# Side-chain changes in a minibinder against a DUF3617 protein

A tryptophan on a loop, beside strands bearing valine, leucine and arginine, marks this site on a DUF3617 domain-containing protein from Terriglobia. The binder was a 71-residue helical miniprotein. All structures and binding outcomes described here were predicted by computation, and none was measured in an assay.

Target sequence, possibly a single domain: MRTRILLTLTILNRSATWAADVEINVKSGLWEVTRTVEVKSGMSAAEKAAKEDLQKKALGAGSGLVSLLDEPLVTKECLTQGQVDGRAYPQGQMQMAKNGCKQVKVKSTSSAREIRYDCPNSGAPVSFTYLFTAPNTETWTASEETVGVDMWRDQTEVARSPLQRVLVRKTSGKWLGPACGDVRE

Starting binder: MKKEDFVKVLGLYMFQYFYGAISKDDLIYILQILIFPDDPDYDLKKDVLKEASNDEDIFKVFLKVFLEVNS

Predicted starting complex, target first:
């Protein structure tokens, strides 16, 4: 009689636990966030020279260059739980749906999420791949890889055809503590 | 800055903006610095550029402004 009751309780407990898709659990608070953007095919020599010439002119005028493709941007951000939880999903999901993209792969664990979209009827985006990992509650990385047609590349560049380029946006977070101090947002 | 160089840089940031690597505000801020690097009144010109680009082709708007400033 005692053994039969224990088996019944064990079965009920197993049924309850498989309904928990555990959210990726990262802390809220003050984060050091590192961002990079890379055009994976790189810039041509002419594109690189034009960007470098601009950087020199901006520094000479006392203004800072806002962004370099390969330069990491490091910021401190005060993130709520909702804002941190939102980092487990690709930015621009609304734009992807508007462009006729379909989610074709989803793999989620307690520490990682991989999502792929294919855009078979688009004229410009071809695919998006989003990979989020959080090996612990104080560290995460996100990588968004976009394959798309570059319709704005200068016509003097040889790559008019094929015009597909790969854009990689990487973001990572390192938790600094629960208190944000003077950091807002 | 030469027109040819600006067109290459504008295209590079338009690619990043269109595929969501940078925001529209990021694009406007970068291009404001590119067009008006010595202007201390960046906030006013940023608002004008943002308004002009709301329902128009951003590439055409920014190229037009660049050509007007450098003509």

Helix 1 of the binder made most of the initial contacts, reaching from target A46 and A50 to L167 and W152. Binder L34, in helix 2, lay against target L54, and binder F59, in helix 4, against target W152. Each variant was compared with its parent, the best design up to that point.

## The tryptophan loop and neighboring strands

F15W, in helix 1, was predicted to bind worse. The phenylalanine had rested against target V39, D150, R165 and L167. Tryptophan left V39, reached T146, G148 and W152, and hydrogen-bonded to the V149 backbone. The binder shifted, however, and its Y19 lost target A124 and P125. The larger ring may have fitted only by displacing the helix.

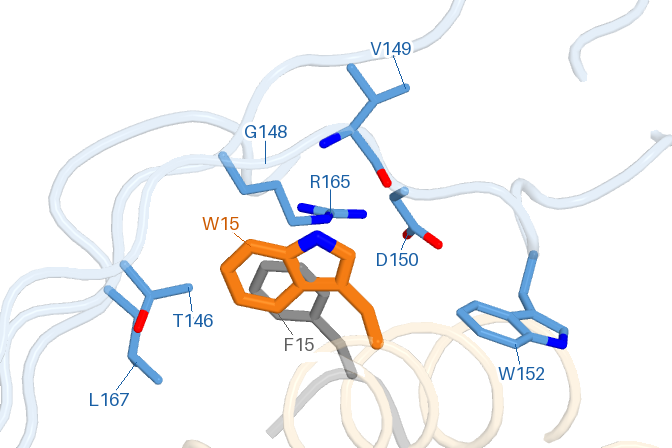
Binder F15W near target V149, D150, W152, R165 and L167, with the old side chain in gray, the new one in orange and target residues in blue. Only one of the repeated predictions is pictured each time, with dashes for its possible hydrogen bonds; the text goes by what most predictions agree on, which may be fewer bonds.

F18D, about a turn further along, left computed binding essentially unchanged. Phenylalanine had contacted target A124 and W152, whereas aspartate kept only W152 and formed a hydrogen bond with it. Binder D55 and E56 also met that tryptophan, perhaps offsetting the lost ring and the separation of binder Y19 from target A124 and P125. The starting design remained the parent.

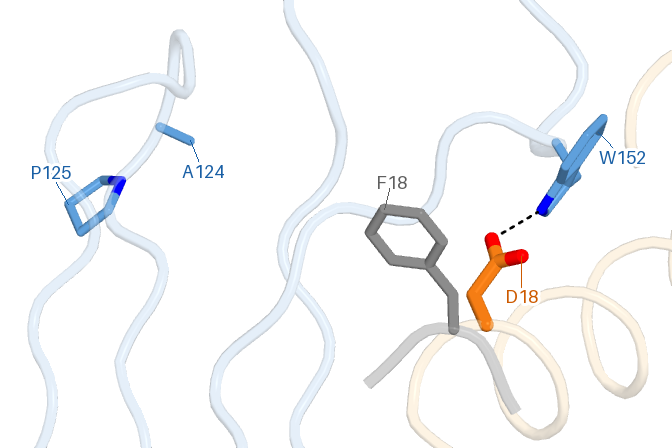
Binder F18D with target A124, P125 and W152.

With F59Y, in helix 4, predicted binding was stronger. Both rings packed against target W152. Binder D55 joined them there, while binder Y19 lost its hydrogen bond to the target A124 backbone. Tyrosine preserves aromatic packing and adds a polar tip, which could suit a partly exposed position, although no new hydrogen bond accounted for the gain. This variant became the parent.

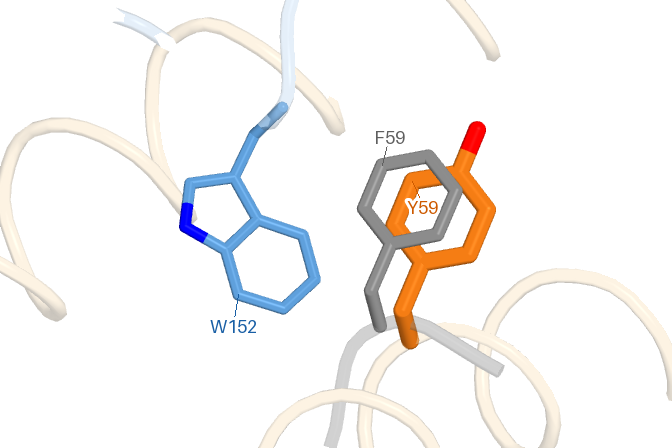
Binder F59Y beside target W152.

## Helices 1 and 2 of the binder

The combination Y13F/Q16L/Y29E weakened the modelled interaction. In helix 1, position 13 moved from target L69 to L54, and position 16 from target V37 and V39 to L69. In helix 2, Y29 had lacked a steady partner, but glutamate hydrogen-bonded to target S63 and touched L65. Meanwhile, binder D5 lost target A50, and binder V7 and K8 lost target D154. These losses may have outweighed the new contacts, but no single change could be blamed.

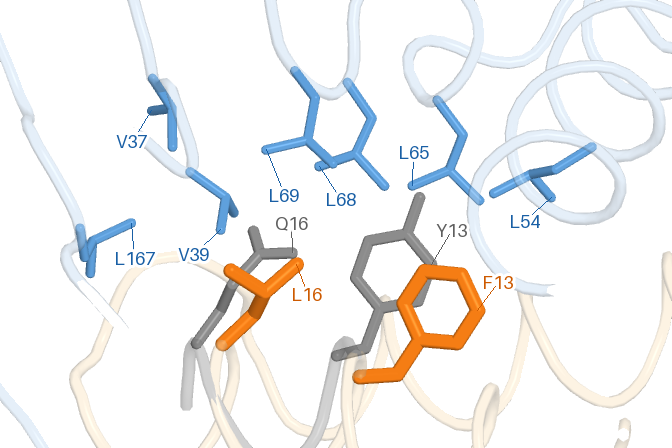
Binder Q16L and Y13F among target V37, V39, L54, L65, L68, L69 and L167.

Q32L, in helix 2, had a negative predicted effect. Neither side chain made lasting contact with the target, so the cause was probably indirect. Some packing appeared elsewhere, but binder D5, V7 and D55 parted from target A50, D154 and W152, respectively. The added hydrophobic surface had found nothing on the target to cover.

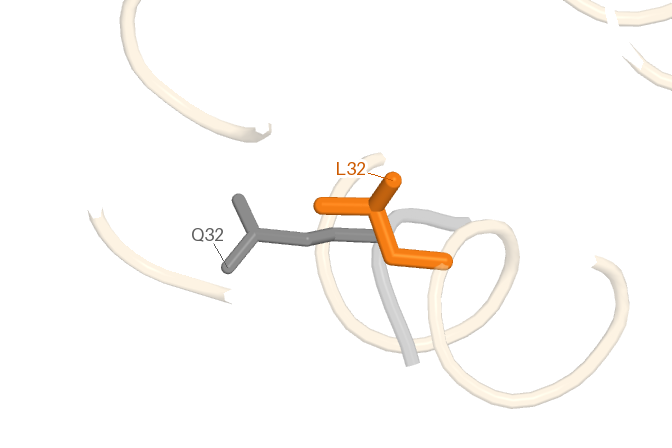
Binder Q32L, with no target residue near enough to be drawn.

## The face of helix 1

Computed binding went down with F18L. In the parent, phenylalanine lay against target M151 and W152, but leucine only grazed W152. The binder shifted, and its K8 lost a salt bridge to target D154. Since aspartate had been tolerated here, loss of the ring alone was an unlikely explanation. Leucine may have failed because it offered neither a flat aromatic face nor a hydrogen bond.

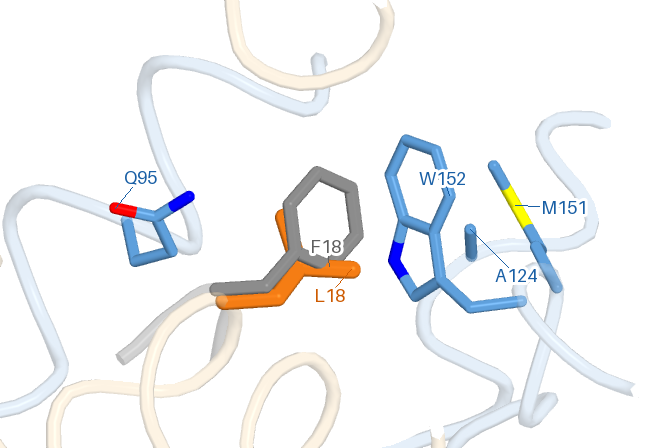
Binder F18L with target Q95, A124, M151 and W152.

L12D was predicted to bind far worse. Leucine had packed against target M43, and with aspartate the binder could no longer be placed reliably. A carboxylate is costly to strip of water, which probably made it a poor replacement in this nonpolar contact.

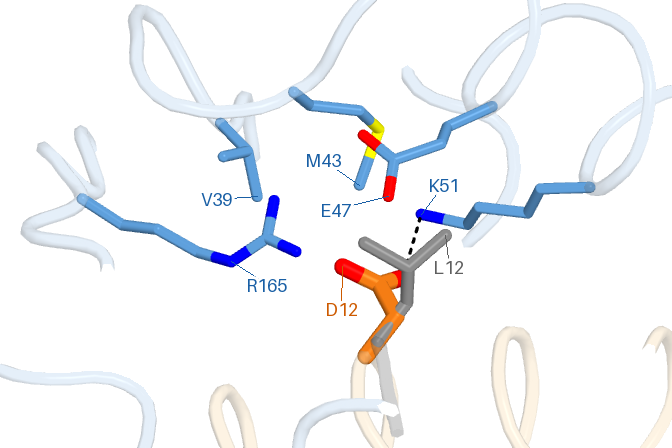
Binder L12D near target V39, M43, E47, K51 and R165.

Predicted binding was also much weaker for K8E/Y13F/Y29E. Binder K8 had contacted target A46, E47 and E157 and formed a salt bridge with D154. Binder Y13 had touched target L69, while Y29 had no regular partner. The variant yielded no dependable arrangement of the complex. Reversing a charge beside acidic residues could have contributed, but the changes were not separated.

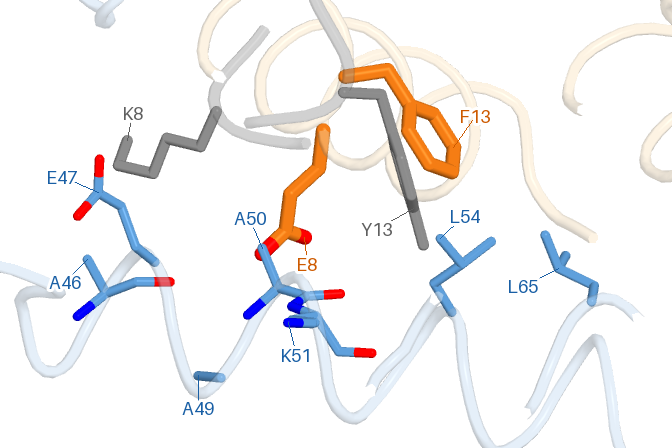
Binder K8E and Y13F, laid onto the parent's pose, near target A46, E47, A50, K51, L54 and L65.

F15Y/A21I/D55E made the modelled interaction far weaker, again leaving the binder's position uncertain. In the parent, F15 sat against target V39, D150, R165 and L167. Binder A21, in the loop after helix 1, met target V37 and L167, and D55, in helix 4, met target W152. Every replacement was larger, so crowding was plausible, though it could not be assigned to one position.

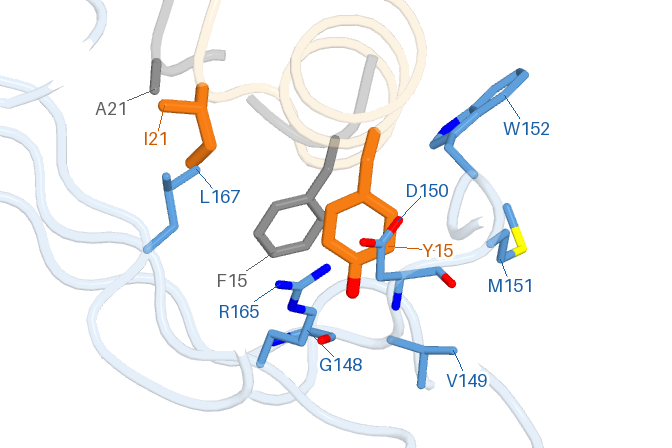
Binder F15Y and A21I, laid onto the parent's pose, with target G148, V149, D150, W152, R165 and L167.

For K8E/Q16L/P37G, computed binding went up. The binder shifted, and position 8 exchanged its salt bridge to target D154 for one to R153, adding a hydrogen bond to S44 despite lying near the like-charged E47. Position 16 left target V37 and V39 for L69, a natural partner for leucine. Loop residue 37, previously without a steady contact, just brushed target K57 as glycine.

Both K8E and Q16L had appeared in variants with weaker predicted binding, each time alongside Y13F and Y29E, so their value may have depended on context. Glycine might have loosened the loop enough to permit the new fit, but it was never tested alone. All three changes were carried into the new parent.

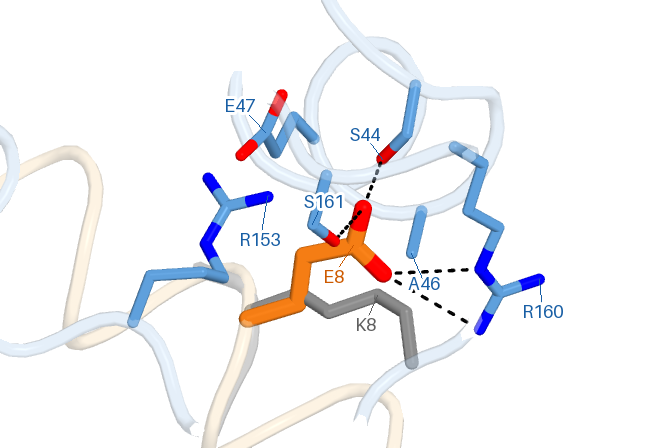
Binder K8E, with the old binder laid onto the new pose, near target S44, A46, E47, R153, R160 and S161.

## Helix 4 and the flanks of helix 1

E56F, in helix 4, made no appreciable difference to predicted binding and was not kept. The glutamate had no persistent contact, whereas phenylalanine reached target W152. Binder M14, F18 and Y59 already surrounded that tryptophan, so another ring may have had little to add.

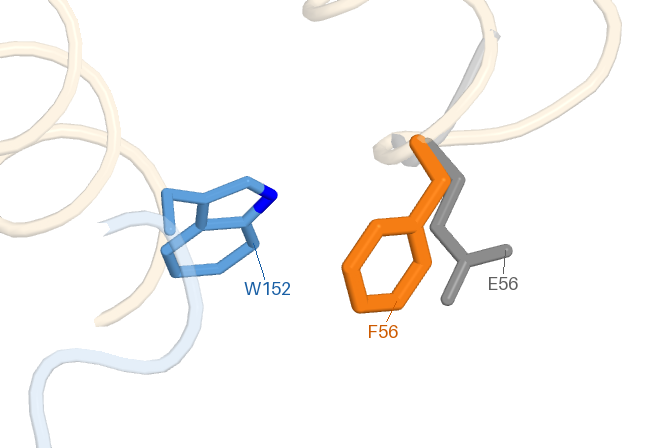
Binder E56F beside target W152.

The predicted effect of D5M, near the start of helix 1, was negative. Methionine touched target A46 just as aspartate had, and binder V9 lost its contact with target E47. A polar residue may suit this edge better, although the contacts gave no clear reason.

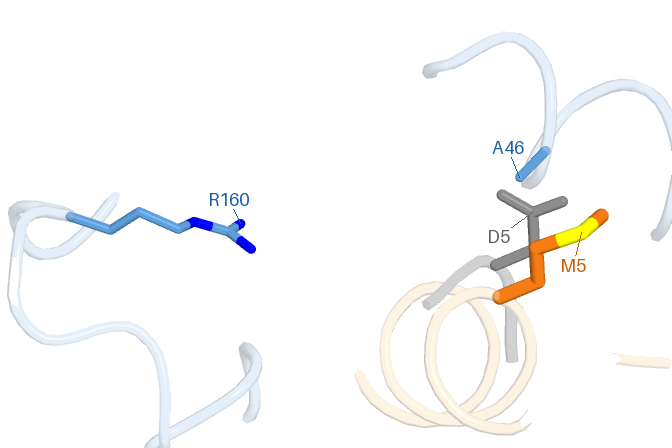
Binder D5M with target A46 and R160.

Y13F/F18G/L67K was predicted to bind about as well as the parent, which was retained. Position 13 kept target L54 and added L68, while glycine at 18 gave up target M151 and W152. Position 67, in helix 4, stayed away from the target. Binder L16 gained target L68 and binder E56 gained target W152, so gains and losses may have cancelled.

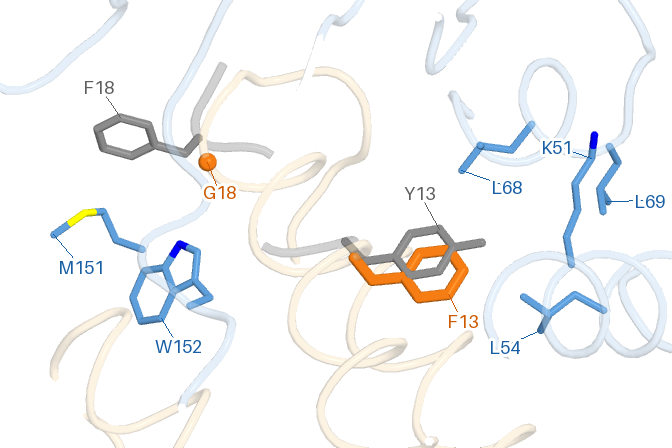
Binder Y13F and F18G with target K51, L54, L68, L69, M151 and W152.

Computed binding fell sharply with V7S/V9L/Y59M. Unlike the valine before it, S7 engaged the target, hydrogen-bonding to the T156 backbone and touching V158. Binder V9 had fitted against target A46, E47 and A50, but leucine kept only A50. Methionine at 59 still met target W152 and added Q155. Binder D5 also lost target A46, and binder L12 lost target E47 and R165. Disturbed seating of helix 1 or loss of the aromatic ring could each have contributed.

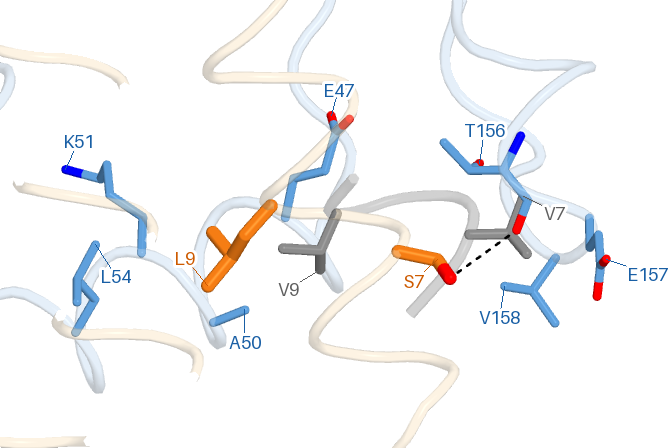
Binder V9L and V7S near target E47, A50, K51, L54, T156, E157 and V158.

With D5K, the modelled interaction stayed about the same, and the change was not adopted. Lysine kept the contact with target A46, while binder V9 lost target E47. Because D5M had shown the same loss, that contact was unlikely to explain the methionine result. Position 5 appeared to accept either charge.

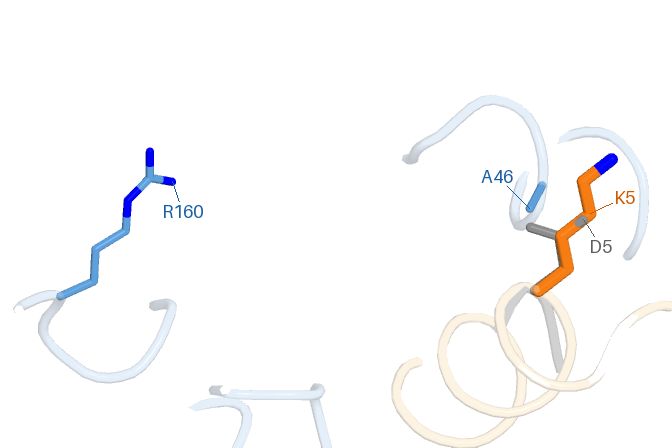
Binder D5K with target A46 and R160.

## The complete interface

The best design carried K8E/Q16L/P37G/F59Y. It was predicted to bind far better than the starting design, and its interface was modelled with confidence.

Final binder: MKKEDFVEVLGLYMFLYFYGAISKDDLIYILQILIFGDDPDYDLKKDVLKEASNDEDIYKVFLKVFLEVNS

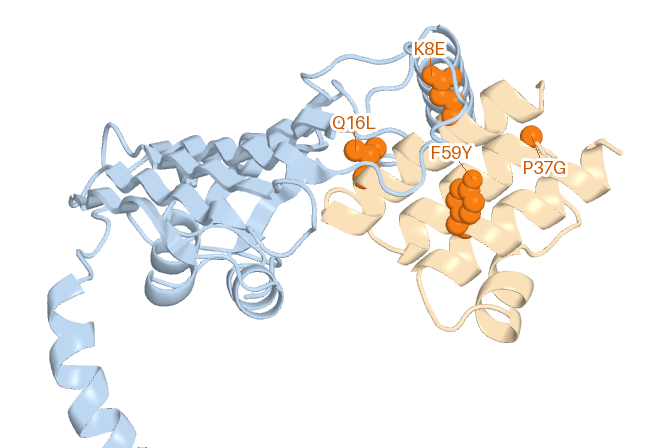
The final complex, with the target in pale blue, the binder in pale orange and side chains that differ from the start as orange spheres.

The predictions favored a largely nonpolar face on binder helix 1: valine at 9 against target A46 and A50, leucine at 12, and phenylalanine at 15 against target D150, R165 and L167. Binder Y19 and the G20 backbone supplied hydrogen bonds to the target V149 backbone and R169, respectively, although neither was varied. Binder Y13, I30, I33 and L34 covered target L54.

At target W152, tyrosine was preferred to phenylalanine at binder position 59, while position 18 accepted phenylalanine or aspartate more readily than leucine. Glutamate at 8, paired with target R153, and leucine at 16, against target L69, were favored only as a set with glycine at 37. The computed outcomes argued against aspartate at 12, tryptophan at 15, and hydrophobic replacements at peripheral positions 5 and 32.